Designing a minibinder against a Sordariales acyl-CoA N-acyltransferase

The target is an acyl-CoA N-acyltransferase from Sordariales.

Target sequence: MALSANTTGVTASETRPIPEPILVTPRCIIRRFHISDIPAVAHHANNPNVARRLRPHFPSPYTIADAEAWYEHTCAWEKPLSYAICDPVSNTFMASIGIRPLGGDETRTAELGYWLGEEFWGRGIMTDAATGFARWVLENFEPDEVERLEASVYATNQASQKVLTKAGFVYEGTRRRAGSKHGEVFDILTYGMIRQDLKEGK

Starting binder sequence: MRRRMSREEFRELLDRLREAAKVASSRWELYRIQYEIFSEIYSSDVDEMSPEERREFFAAIRAFKEIAEERRRR

This is the structural model for those sequences.
């Protein structure tokens, strides 16, 4: 019987090669999302400690359906705006990093965002990733698309502030009491990096 | 807590995505539009989708991808 003859078509999407990295660092690699990442994305993102440091539209609780939607979102493009950060040996998903284009009179600015599974915190992984990815974005998108990367960090998120500083972002100011979450008001810190910073960093 | 999105709301959002993709002026604008509309769906309770609604959502993303790919070649 040929009932199993069609299973290769179904499993083919799950056995497609994991994409080659766009970046390799000592502590991580960065690559496109792969369908096999979905369980790990959902697992790591479904963590209140991860979610509470992120913008309000990050789902919490976070489900398999949310990870599937995110995967489809990134697959809309040959050159997506969001990428997986993975273990350099096992290629296992650890974190997400990406950019969001701004509009209005800031159309050449993109906002950098990232998160890392809690079990991987404190190992320098995101510093490696943010440093490499910011440079990659500024080198691999057109000047009329991205001149500037911007990142906004809650004043209470010291770890992310250190990541940005170590990655070469310039502190640009404090938006006093601009953040509101769970009935609390807090400051938001603004960091920026421009194309010229890459040349001057030599 | 995430808000629930009605079936009517969800379909209207998908229609807005398709319409915005047709009139966008550049690849970068398409990136921005897709991200904005996706974020509205993403911040909603996606687990409440029926199998049919999920198929429609993924079909809309794929159709958007084809529109975006065609415009990238311009």
């Amino acid at each position: 019987m040929a009932l199993s003859a069609n299973t290769t078509g179904v499993t083919a999407s799950e056995t497609r090669p994991i994409p080659e990295p766009i970046l390799v660092t000592p502590r991580c690699i960065i690559r496109r999302f792969h369908i096999s990442d979905i369980p790990a994305v959902a697992h790591h993102a479904n963590n209140p400690n991860v979610a509470r440091r992120l913008r309000p539209h990050f789902p919490s609780p976070y489900t398999i359906a949310d990870a599937e939607a995110w995967y489809e979102h990134t697959c809309a493009w040959e050159k997506p705006l969001s990428y997986a950060i993975c273990d350099p040996v096992s290629n296992t998903f650890m974190a997400s990093i990406g950019i969001r284009p701004l509009g209005g009179d800031e159309t050449r600015t993109a906002e950098l965002g990232y998160w890392l599974g809690e079990e991987f915190w404190g190992r320098g992984i995101m510093t490696d990733a943010a440093t490499g990815f910011a440079r990659w974005v500024l080198e691999n998108f057109e000047p009329d698309e991205v001149e500037r990367l911007e990142a906004s960090v809650y004043a209470t998120n010291q770890a992310s502030q250190k990541v940005l500083t170590k990655a070469g972002f310039v502190y640009e100011g404090t938006r006093r009491r601009a953040g509101s979450k769970h009935g609390e008001v807090f400051d938001i810190l603004t960091y920026g990096m421009i194309r010229q910073d890459l040349k001057e960093g030599k | 807590m995430r808000r629930r999105m009605s079936r009517e709301e969800f379909r209207e959002l998908l229609d807005r995505l398709r319409e915005a993709a047709k009139v966008a002026s550049s690849r970068w604008e398409l990136y921005r539009i897709q991200y904005e509309i996706f974020s509205e769906i993403y911040s909603s309770d996606v687990d409440e989708m029926s199998p049919e609604e999920r198929r429609e959502f993924f079909a809309a993303i794929r159709a958007f991808k084809e529109i975006a790919e065609e415009r990238r070649r311009r």

Every structure and outcome here is computed rather than measured, and real binding may differ.

Trial 1. What does R2Y/R32M, in the binder's opening loop and second helix, do to the starting design?

Prediction: Computed binding goes down. Y2 keeps the contacts with the target's P59 and P61 backbone, but a hydrogen bond replaces the salt bridge to target D66. M32 rests on target P101, as the arginine did. The lost charge pair is a plausible cause, though neither mutation is tested alone. The starting design remains the parent sequence.

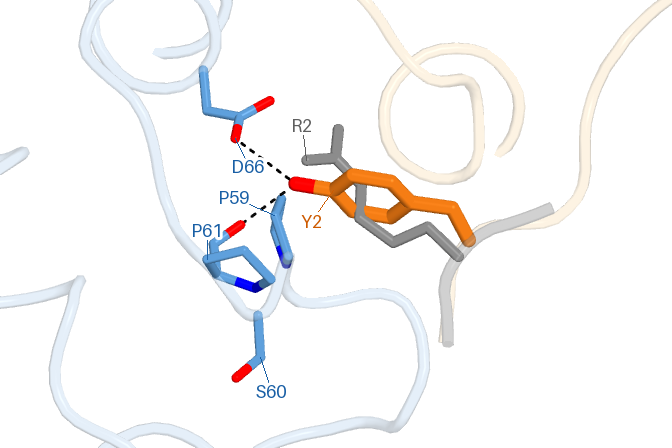
R2Y beside target P59, P61 and D66, with the old side chain gray, the new one orange and the target's residues blue. These views use one predicted model apiece and draw its polar contacts as dashes; the text goes by what most predictions agree on, which may be fewer bonds.

Trial 2. How does Y31I/Y42M/F58L, replacing aromatic rings on the second and third helices, compare with the parent sequence?

Prediction: It ranks worse and is dropped. I31 still meets the target's W77 and L81 but loses F141 and a hydrogen bond to the K79 backbone. M42 gives up target Y62 and W70, and L58 no longer reaches target A69. Broad rings may cover this surface better than aliphatic side chains do.

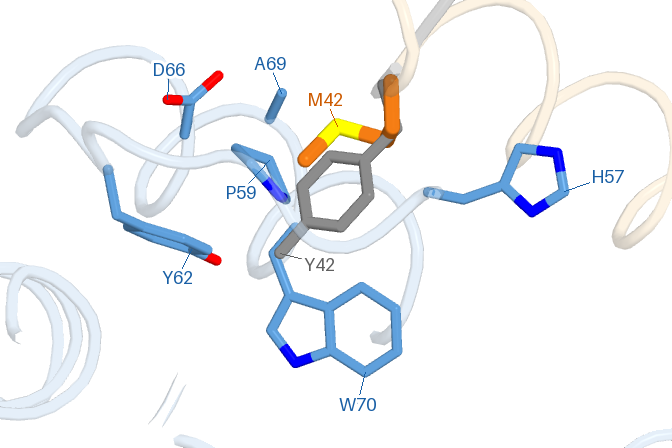
Y42M with target P59, Y62, D66 and W70.

Trial 3. What happens with F38L alone, in the second helix?

Prediction: Predicted binding is much weaker, so F38 stays. Leucine touches the same target residues as phenylalanine, A69, W70 and H73, so the contacts do not explain the drop. Keeping the same neighbours is no guarantee of keeping the same fit.

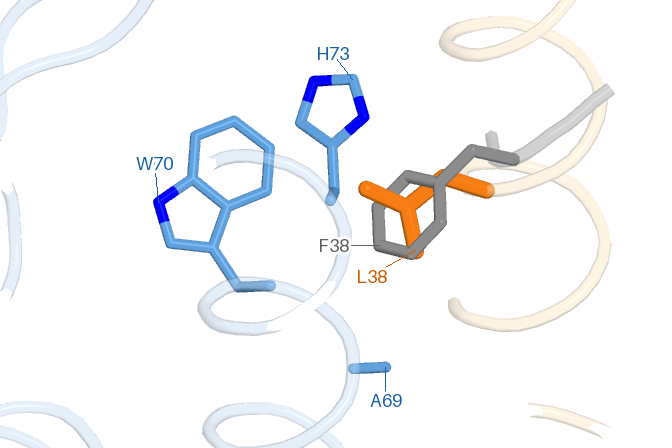
F38L with target A69, W70 and H73.

Trial 4. What about R27T/R32I/Q34N, all in the second helix?

Prediction: The modelled interaction gets far weaker, and the parent sequence stands. T27 cannot form the arginine's salt bridge with target E145. I32 keeps target P101 and adds T107, while N34 keeps the hydrogen bond to target H73 and adds contact with W77. The broken salt bridge is a suspect, but the binder's Y35 also shifts away from target H73.

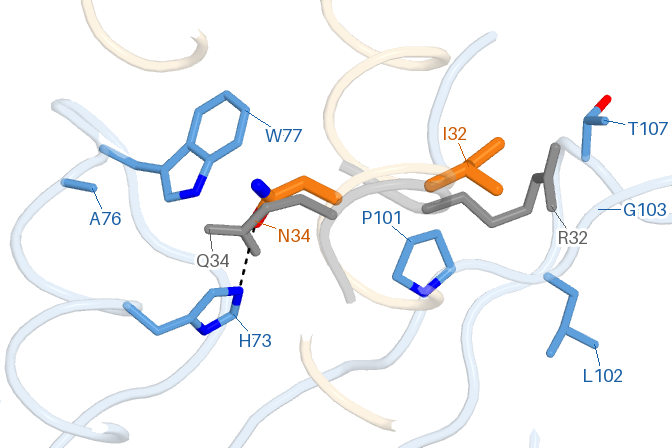
R32I and Q34N with target H73, W77, P101 and T107.

Trial 5. How does the second helix take F38I/Y42K/S43A?

Prediction: Predicted affinity is far lower, and the mutations are discarded. The binder can no longer be placed reliably, so its new contacts are unknown. Previously, F38 and Y42 both lay against target W70, and S43 touched target H57. Removing neighbouring rings while adding a charge may disrupt that largely nonpolar patch.

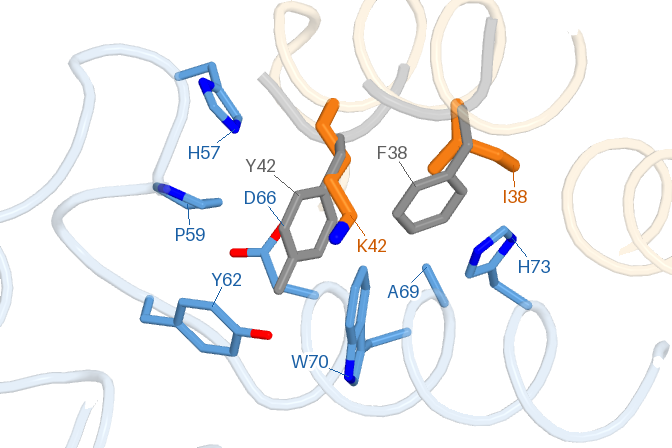
Y42K and F38I with target P59, Y62, W70 and H73.

Trial 6. What follows from R54E, a charge reversal in the third helix?

Prediction: Computed binding is about unchanged, and R54 is retained. Its salt bridge to target E68 disappears, and the glutamate finds no lasting partner. That pair seems to contribute little, perhaps because water competes well for exposed charges.

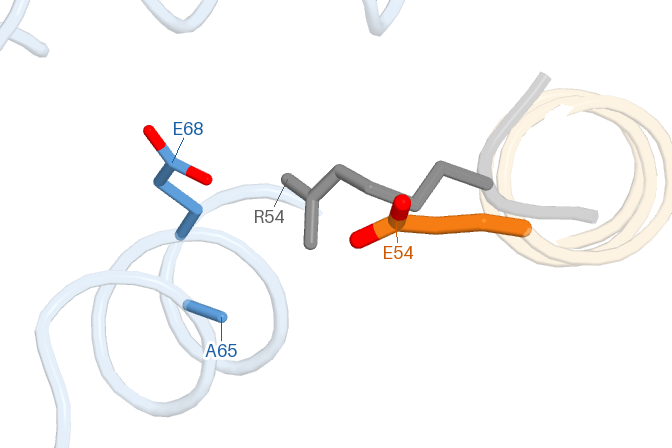
R54E with target A65 and E68.

Trial 7. Where does Q34D/S39D/K65A, spanning the second and third helices, leave the design?

Prediction: It ranks better and becomes the parent sequence. Q34 hydrogen-bonded to target H73, whereas D34 nestles against both H73 and W77 and bonds to each. Their ring NH groups are natural partners for a carboxylate. S39 only grazed target H57, but D39 forms a salt bridge with target R100. The binder's small A65 keeps target A76 and adds W77. Any of these could account for the gain.

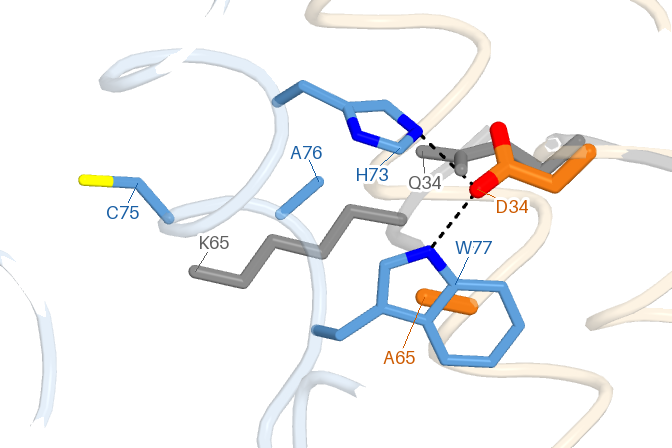
Q34D and K65A with target H73, A76 and W77.

Trial 8. What is the effect of L17Y/W28M, in the first and second helices?

Prediction: Predicted binding is stronger, and both mutations are carried forward. Position 17 makes no persistent target contact before or after. M28 keeps the target's P101, F141 and E145, but loses L81, I99, V146 and the tryptophan's backbone hydrogen bonds. The contacts do not explain the improvement. Flexible methionine may fit more comfortably, or Y17 may act through the binder's own fold.

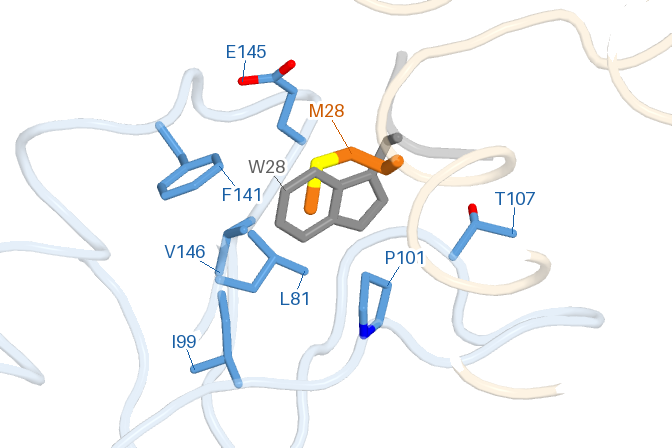
W28M with target L81, P101, F141 and E145.

Trial 9. How does D39S/F58A fare, restoring the original serine and shortening a third-helix side chain?

Prediction: Predicted affinity is lower, so the parent sequence is kept. S39 still touches target H57 but has no salt bridge to R100. A58 is too short to reach target A69, E72 and H73, which the ring covered. The binder's Y35 also loses target W70, H73 and L81. Both charge pairing and packing suffer, and their effects cannot be separated.

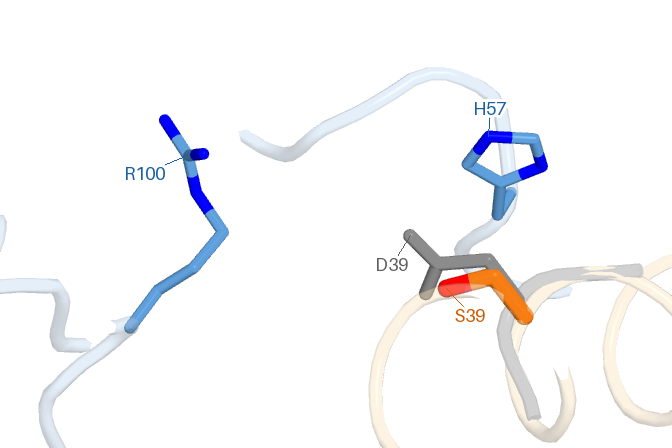
D39S with target H57 and R100.

Trial 10. What does Y31F, removing a hydroxyl from the second helix, do?

Prediction: The design ranks about the same, and Y31 stays. The hydrogen bond to the target's K79 backbone goes, while the ring still lies against target W77, L81 and P101 and now touches P80. Here the hydroxyl appears dispensable as long as the ring remains.

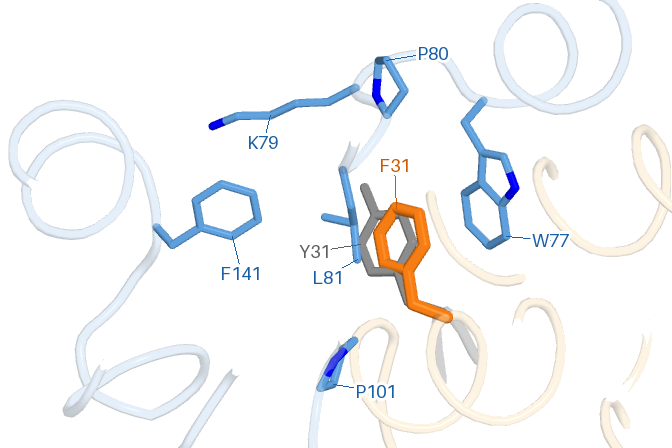
Y31F with target W77, K79, P80, L81 and P101.

Trial 11. And what of I61F, in the third helix?

Prediction: Computed binding goes up, and this variant is the new parent sequence. Isoleucine touched target H73 and A76, and phenylalanine extends that contact to E72. Nearby, the binder's R62 leaves target A76 and forms a salt bridge with E72. The gain belongs to this lone mutation, probably because the broader ring covers more of the target helix and helps its neighbours settle.

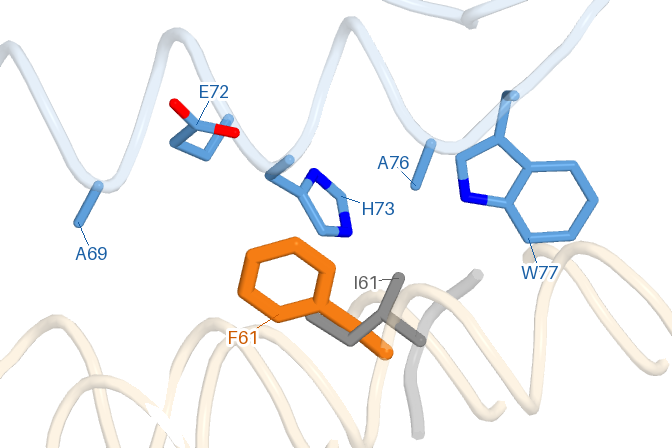
I61F with target E72, H73 and A76.

Trial 12. How does the design respond to D34S/Y42F in the second helix?

Prediction: The modelled interaction gets much weaker, and neither mutation is kept. S34 retains the hydrogen bond to target H73 but not the one to W77. F42 still touches target P59 and D66, yet loses Y62, A69 and W70, along with the hydrogen bonds to Y62 and the D66 backbone. The hydroxyl may hold this ring in place, although D34S could share the blame.

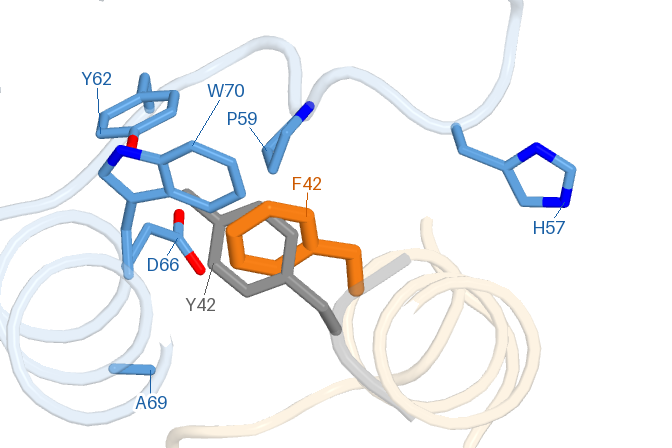
Y42F with target P59, Y62, D66, A69 and W70.

Trial 13. What comes of F38L/F58Y/F64I, across the second and third helices?

Prediction: Predicted affinity holds roughly level, and the parent sequence is unchanged. L38 keeps target W70 and H73 and adds A69. Y58 covers target A69 and E72 as phenylalanine did, and I64 firms up a faint contact with target W77. F38L was very costly in trial 3, so its companions or the mutations adopted since may compensate. A substitution's effect can depend on the sequence around it.

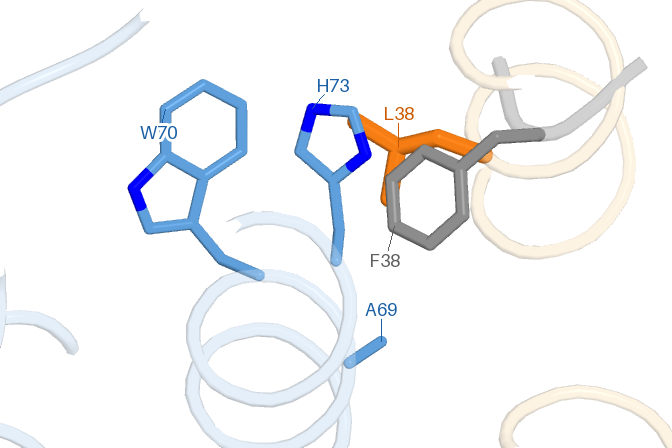
F38L with target A69, W70 and H73.

Trial 14. What does the charge reversal E69R do in the binder's third helix?

Prediction: It ranks worse and is set aside. The binder's E69 sat near the similarly charged target E78 but hydrogen-bonded to its backbone. R69 trades that bond for a salt bridge with E78, which looks attractive. However, the binder's Y42, S43 and F61 lose target A69, H57 and A76, respectively, suggesting that a local gain disturbs the wider fit.

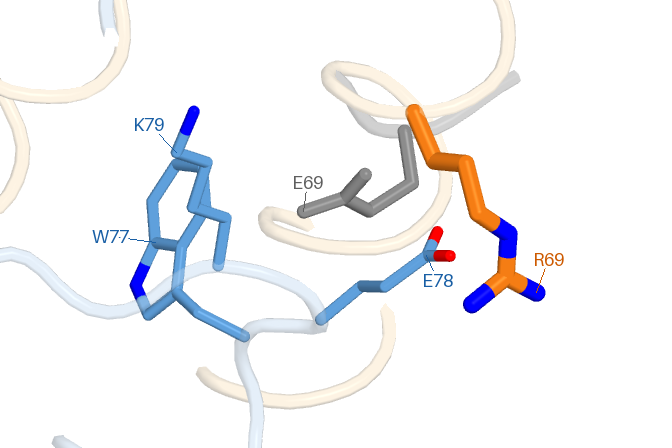
E69R with target W77, E78 and K79.

Trial 15. How does L30I/Y35Q/F38I, along the second helix, turn out?

Prediction: Computed binding goes down sharply, leaving the parent sequence in place. Y35 lay against the target's W70, H73, L81 and R100 and hydrogen-bonded to S82, whereas Q35 engages only R100. I30 sits closer to target W77, and I38 keeps W70 and H73 while adding A69. Losing the tyrosine is a likely cause, but isoleucine's branched shape may also suit this helix poorly.

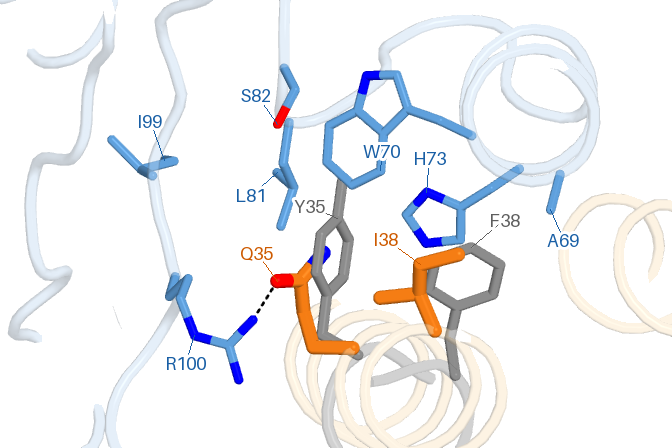
Y35Q and F38I with target W70, H73, L81, S82 and R100.

Trial 16. What happens when a second-helix mutation joins one in the following loop, as Y42F/E48R?

Prediction: Predicted binding is weaker, and the pair is not adopted. Position 48 stays clear of the target with either side chain. F42 again loses its hydrogen bonds and its contacts with target Y62, A69 and W70. Together with trial 12, this points to the hydroxyl of Y42, though an indirect effect of E48R remains possible.

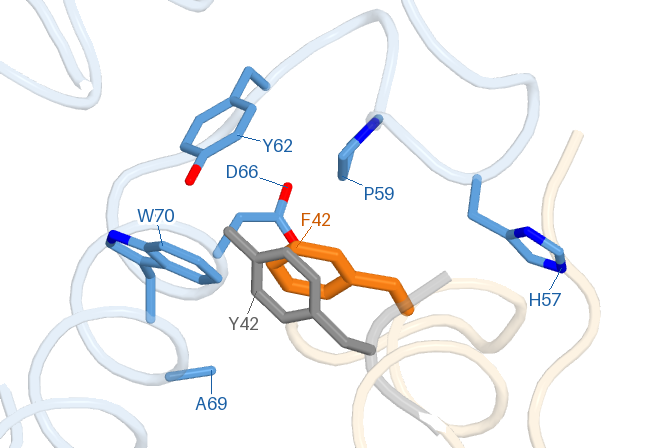
Y42F with target P59, Y62, D66, A69 and W70.

Trial 17. What does R2E/R62F, in the opening loop and third helix, do?

Prediction: It ranks far worse and is dropped. E2 leaves target P59 and S60 and loses the salt bridge to D66, whose charge it now shares. F62 rests on target A76 in place of pairing with E72. These acidic target residues probably favor positive partners, though the loss cannot be assigned to either mutation.

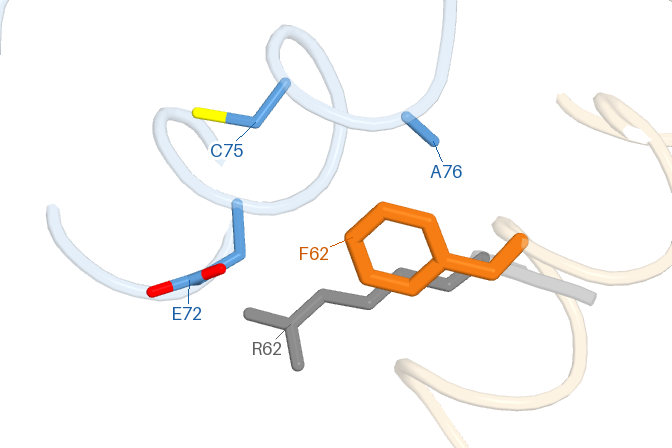
R62F with target E72, C75 and A76.

The best design overall comes from trial 11. It carries L17Y/W28M/Q34D/S39D/I61F/K65A and ranks far better than the start.

Final binder sequence: MRRRMSREEFRELLDRYREAAKVASSRMELYRIDYEIFDEIYSSDVDEMSPEERREFFAAFRAFAEIAEERRRR

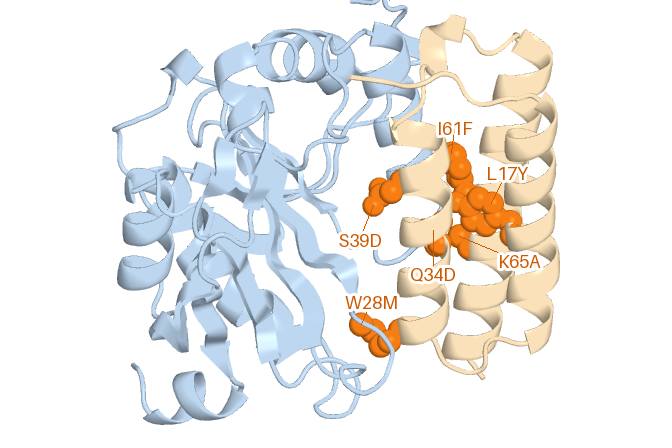
The final complex, with the target pale blue, the binder pale orange and the side chains that differ from the start as orange spheres.

What, then, does this target want? The predictions favor aromatic side chains on the binder's second and third helices, covering the surface around target W70, H73, W77 and L81. The clearest gain is phenylalanine at binder position 61. Tyrosine is favored at 35 and 42, where it both packs and hydrogen-bonds, while either tyrosine or phenylalanine serves at 31 and apparently at 58. Phenylalanine is the safer choice at 38, with leucine tolerated in only one setting. Methionine at 28 and alanine at 65 belong to improved combinations, so not every position needs bulk.

Among polar residues, the predictions favor binder D34 facing target H73 and W77, and binder D39 facing target R100. They also favor keeping the binder's R2, R27 and R62 opposite target D66, E145 and E72, respectively. All of this polar evidence comes from combined mutations.

The changes to avoid are replacing several interface rings at once, removing the hydroxyl of binder Y42, and adding a salt bridge at the expense of the surrounding fit, as E69R appears to do. Breaking the salt bridge of binder R54 changes little, so each charge pair needs to be judged in its own setting.